Mutations in an antibody Fv directed at a bacterial tautomerase family protein

The target is a bacterial tautomerase family protein: MPTAAIEIRRKYSREEETALIDAVQAAMIAALKVPHCTTMIRLFVHEPHRFVGPPDKGDQYTLVSIDCFIGRSVETKRALYQAIVQNLGLCGVPADHIKVVMREAPRENWAIRGGIPASDVALEYDVNI

The starting Fv, numbered sequentially along each chain, is: VH: QVQLVQSGAEVKKPGSSVKVSCKASGYTFSLYFDSWVRQAPGQGLEYLGIINPLFDITNYNEKFKGRVTITADKSTSTAYMELSSLRSEDTAVYYCARIIFSFRNYLPKEYVWGQGTMVTVSS VL: DVVMTQSPLSLPVTLGQPASISCRSSQSLLNAYGYNLLYWFQQRPGQSPRRLIYEASNRDSGVPDRFSGSGSGTDFTLKISRVEAEDVGVYYCMQLLELPHTFGQGTKLEIK

All structures and binding outcomes described here are computed rather than measured.

The first candidate combines VH F33A and F103K. VH F33 rests on target L90, and VH F103 on target A19, D22, A23, N87, L90 and C91. The variant's predicted grip is no tighter or looser than before, so the starting design remains the running best. VH A33 makes no steady contact and VH K103 only grazes the target, but VH Y106 gains hydrogen bonds to the backbone of target A19 and A23, which may offset the lost packing.

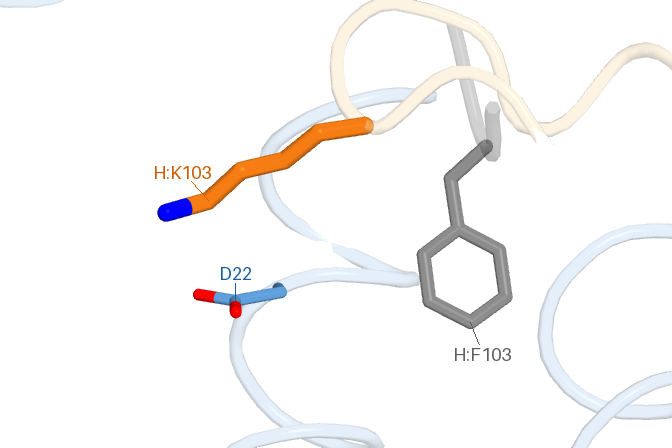
VH F103K beside target D22, with the old side chain overlaid in gray, the new one in orange and the target in blue. The close-ups each come from a single predicted structure, whose polar contacts are dashed; the text goes by what most predictions agree on, which may be fewer bonds.

VH Y106F alters a CDR-H3 tyrosine that lies against target Q86 and L90. Predicted affinity improves, and this becomes the running best. VH F106 settles on target D22, A23, N87 and L90, while VH F103 withdraws from target A19, A23 and N87. Without its hydroxyl, the ring probably suits this partly nonpolar helical surface better.

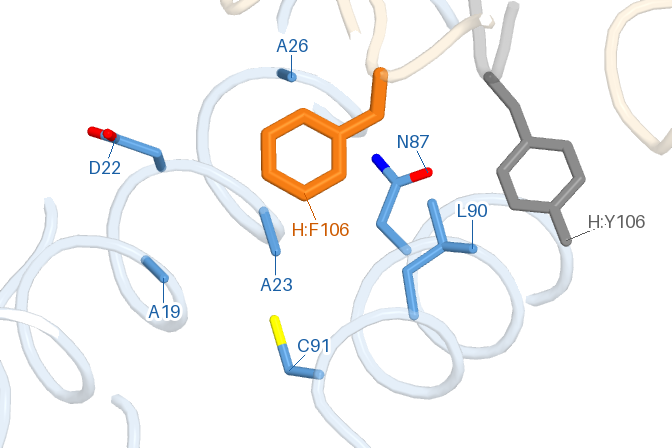
VH Y106F among target D22, A23, N87 and L90.

VH N52D changes a CDR-H2 asparagine that hydrogen-bonds to the backbone of target L90. By the model's reckoning, the variant is a weaker binder than the running best and is set aside. Aspartate only brushes target L90. It cannot donate a hydrogen bond, and its charge is probably unwelcome beside a backbone carbonyl.

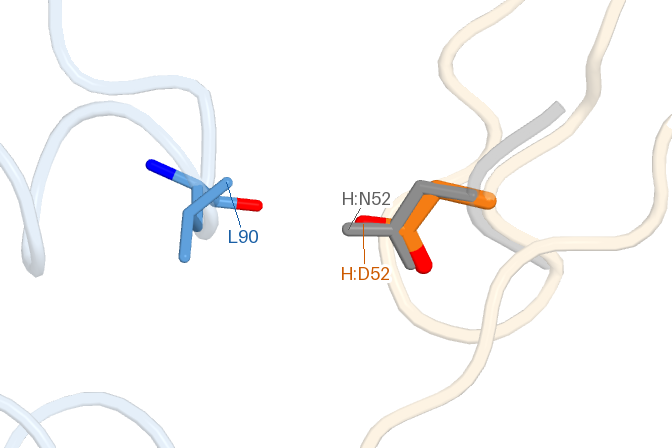
VH N52D beside target L90.

The next candidate pairs VH F103K and N105T. VH F103 now only skims target D22 and A26, as VH N105 does target A26 and N87. The modelled complex binds far more tightly than the running best, and both mutations are kept. VH K103 forms a salt bridge with target D22, while VH T105 stays peripheral. VH F106 also reaches target C91, and VL N31 and A32 pack against target Q86. The charge pairing is a plausible cause, although neither mutation is tested alone.

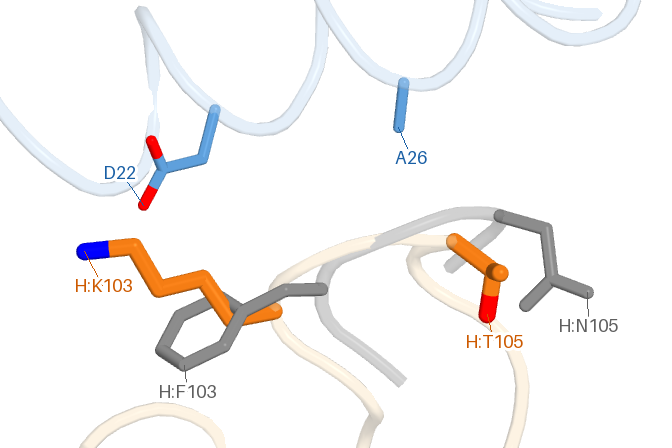
VH F103K and N105T with target D22 and A26.

VH L54N replaces a CDR-H2 leucine lying along target E15 and E16. The predicted grip is far looser than before, and leucine stays. Asparagine keeps only a glancing contact with target E16, and VL N31 leaves target Q86. Leucine probably covers the aliphatic stems of the glutamates in a way that a small polar amide cannot.

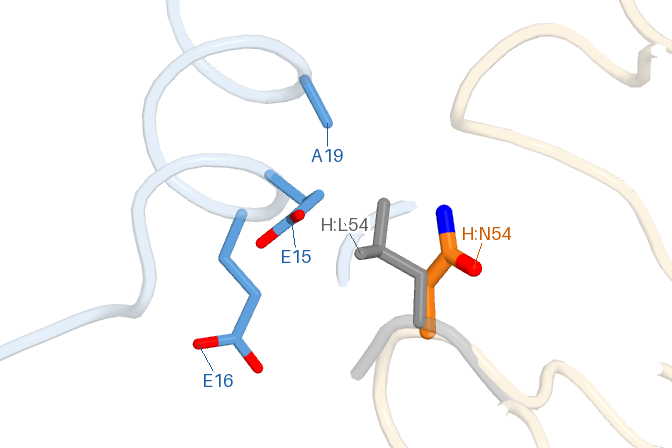
VH L54N near target E15, E16 and A19.

VH T105L and F106H change the peripheral threonine and the ring that covers target D22, A23, A26, N87 and C91. Computed affinity declines steeply from the running best, and neither is retained. VH L105 reaches target A30, but VH H106 loses target C91, and VL N31 and A32 no longer pack against target Q86. A polar ring may fit poorly here, though the leucine could share responsibility.

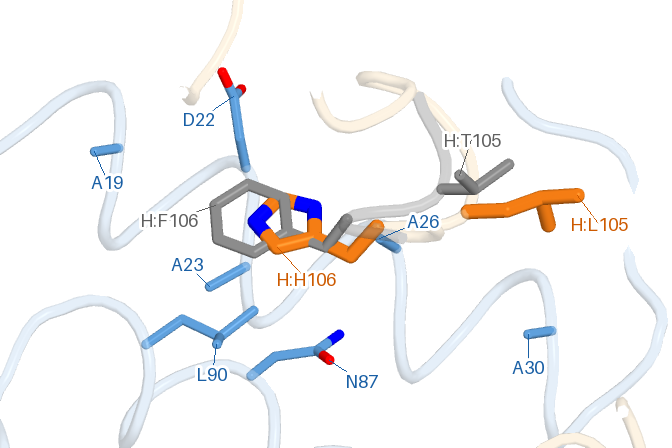
VH T105L and F106H with target D22, A23, A26, A30 and N87.

VH T58V and K103L alter a threonine with no steady target contact and the lysine paired with target D22. The model rates this variant a weaker binder, so the running best stands. VH V58 remains out of contact, VH L103 scarcely meets target D22, and the VH N52 hydrogen bond disappears. Loss of the salt bridge is the likeliest explanation, despite some added packing elsewhere.

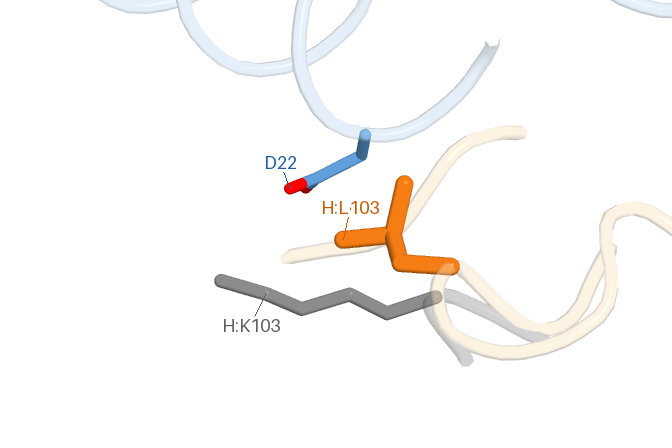
VH K103L beside target D22.

Another candidate joins VH S30R to VL Y33W. VH S30 touches target E15, while VL Y33 lies on target A30 and A83 and hydrogen-bonds to target N87 and the A26 backbone. The complex is predicted to bind less tightly than the running best, and the pair is dropped. VH R30 gains a salt bridge with target D22. VL W33 keeps its packing but loses the hydrogen bonds, and VL packing against target Q86 lapses. These losses may outweigh the new charge pair.

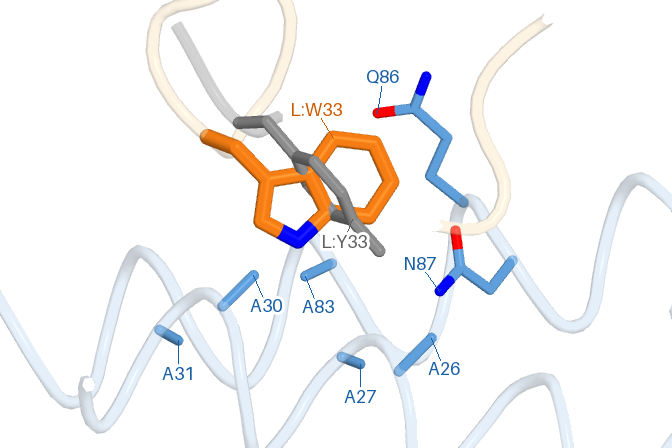
VL Y33W among target A26, A30, A83 and N87.

VH L31F and F101Y act around target L90, which VH L31 grazes and VH F101 presses against. The modelled grip is tighter than before, and both mutations enter the running best. VH F31 spreads over target A19, L90 and C91, VH Y101 stays on target L90, and VH I57 gains target C91. Broader nonpolar coverage probably outweighs the loss of the VH N52 hydrogen bond and of VH F106 packing on target A26, though the two mutations' shares cannot be separated.

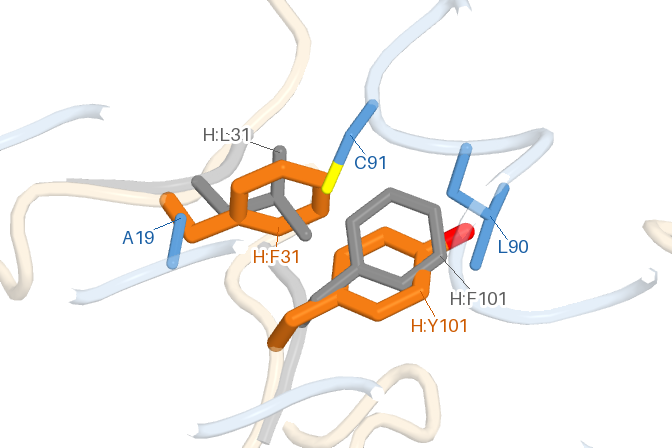
VH L31F and F101Y with target A19, L90 and C91.

VH N52I comes with VL A32Y. VH N52 now only brushes target L90, whereas VL A32 nestles against target Q82, A83 and Q86, with a backbone hydrogen bond to the last. Expected affinity falls below that of the running best, which is retained. VH I52 adds no packing, VL Y32 and N31 both lose target Q86, and VH F31 loses target C91. Tyrosine may be too bulky to let CDR-L1 sit close to the helix.

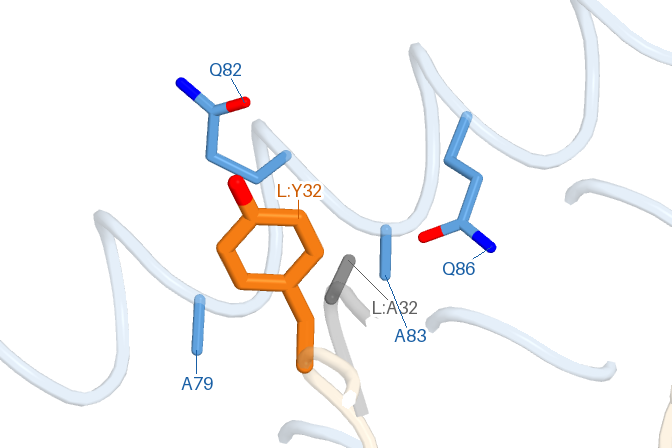
VL A32Y beside target A79, Q82, A83 and Q86.

VH K103F and F106Y restore the starting residues in place of the lysine at target D22 and the ring on target D22, A23, N87, L90 and C91. By the model's reckoning, this is a far weaker binder, and the running best is unchanged. VH F103 touches target D22 without a salt bridge, while VH Y106 keeps the ring's contacts and adds target A26 and a hydrogen bond to the target A19 backbone. These gains apparently cannot repay the lost charge pair and the possible cost of burying a hydroxyl.

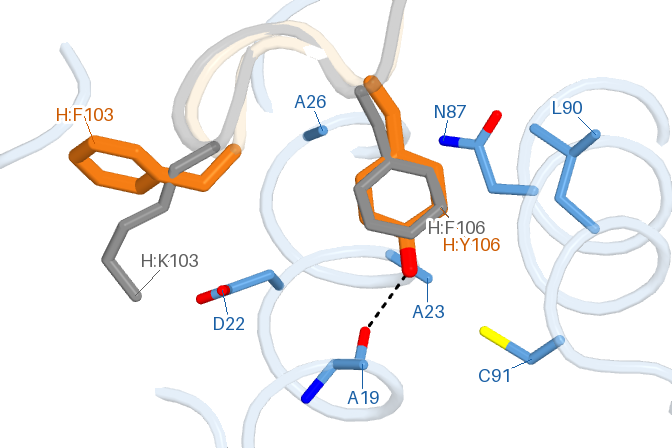
VH K103F and F106Y among target A19, D22, A23, N87 and L90.

VH I57V and R104E change an isoleucine on target C91 and G92 and an arginine on target H36. The computed complex binds about as tightly as the running best, and neither mutation is adopted. VH V57 touches the same partners more lightly, and VH E104 merely skims target A26. The original contacts seem to contribute little.

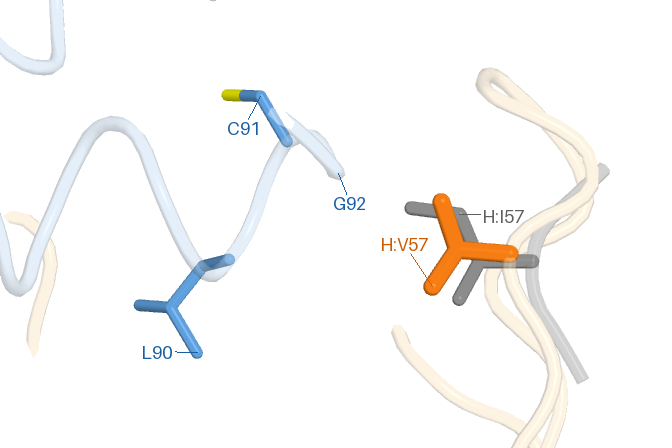
VH I57V near target L90, C91 and G92.

VH F31P and L54Y replace the ring on target A19, L90 and C91 and the leucine on target E15 and E16. The predicted grip is far looser than before, and both are discarded. The model cannot place this Fv reliably, so contacts offer no explanation. Proline might distort CDR-H1, or tyrosine might crowd the target helix.

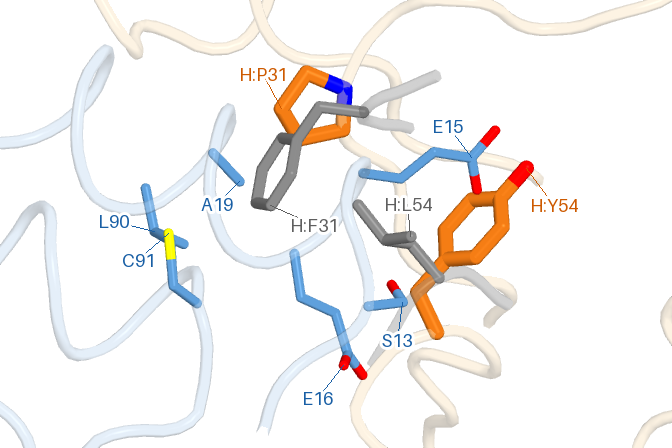
VH F31P and L54Y with target E15, E16, A19, L90 and C91.

VH F106L exchanges the ring spanning target D22, A23, N87, L90 and C91 for a branched side chain. The complex is expected to bind less tightly than the running best, so phenylalanine stays. Leucine holds target A23, N87 and L90 but misses D22 and C91, suggesting that this site rewards breadth as well as hydrophobicity.

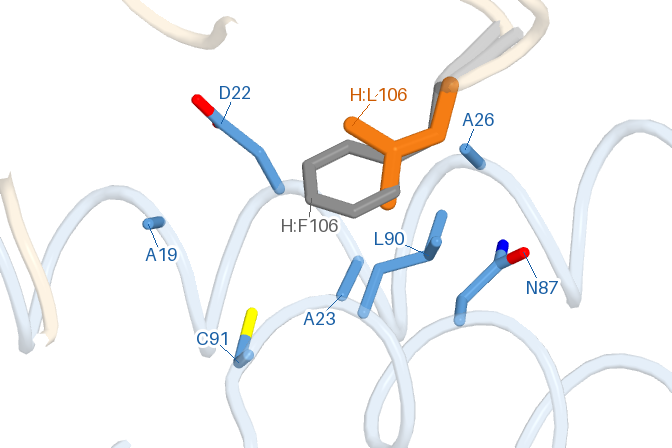
VH F106L among target D22, A23, N87, L90 and C91.

The best design overall carries VH L31F, F101Y, F103K, N105T and Y106F. It has a confidently modelled interface and is predicted to bind far more tightly than the start.

Its sequence is: VH: QVQLVQSGAEVKKPGSSVKVSCKASGYTFSFYFDSWVRQAPGQGLEYLGIINPLFDITNYNEKFKGRVTITADKSTSTAYMELSSLRSEDTAVYYCARIIYSKRTFLPKEYVWGQGTMVTVSS VL: DVVMTQSPLSLPVTLGQPASISCRSSQSLLNAYGYNLLYWFQQRPGQSPRRLIYEASNRDSGVPDRFSGSGSGTDFTLKISRVEAEDVGVYYCMQLLELPHTFGQGTKLEIK

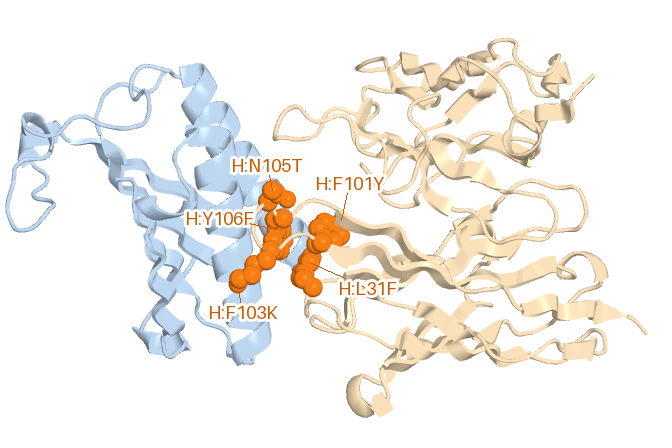
The whole final complex, with the target pale blue, the Fv pale orange and the side chains that differ from the start as orange spheres.

The predictions favor a binder that covers the nonpolar surface around target A19, A23, L90 and C91 with aromatic rings, here VH F31, F33, F55, Y101 and F106. Single mutations support phenylalanine over tyrosine or leucine at VH 106, leucine over asparagine at VH 54, and asparagine over aspartate at VH 52. Paired mutations point less directly to a lysine at VH 103 for target D22, a small residue at VL 32 beside target Q86, and a tyrosine at VL 33 to hydrogen-bond with target N87. VH 57 and 104 appear more tolerant. The predictions disfavor polar replacements at VH 54 and 106, an uncharged side chain at VH 103, and added bulk at VL 32 and 33.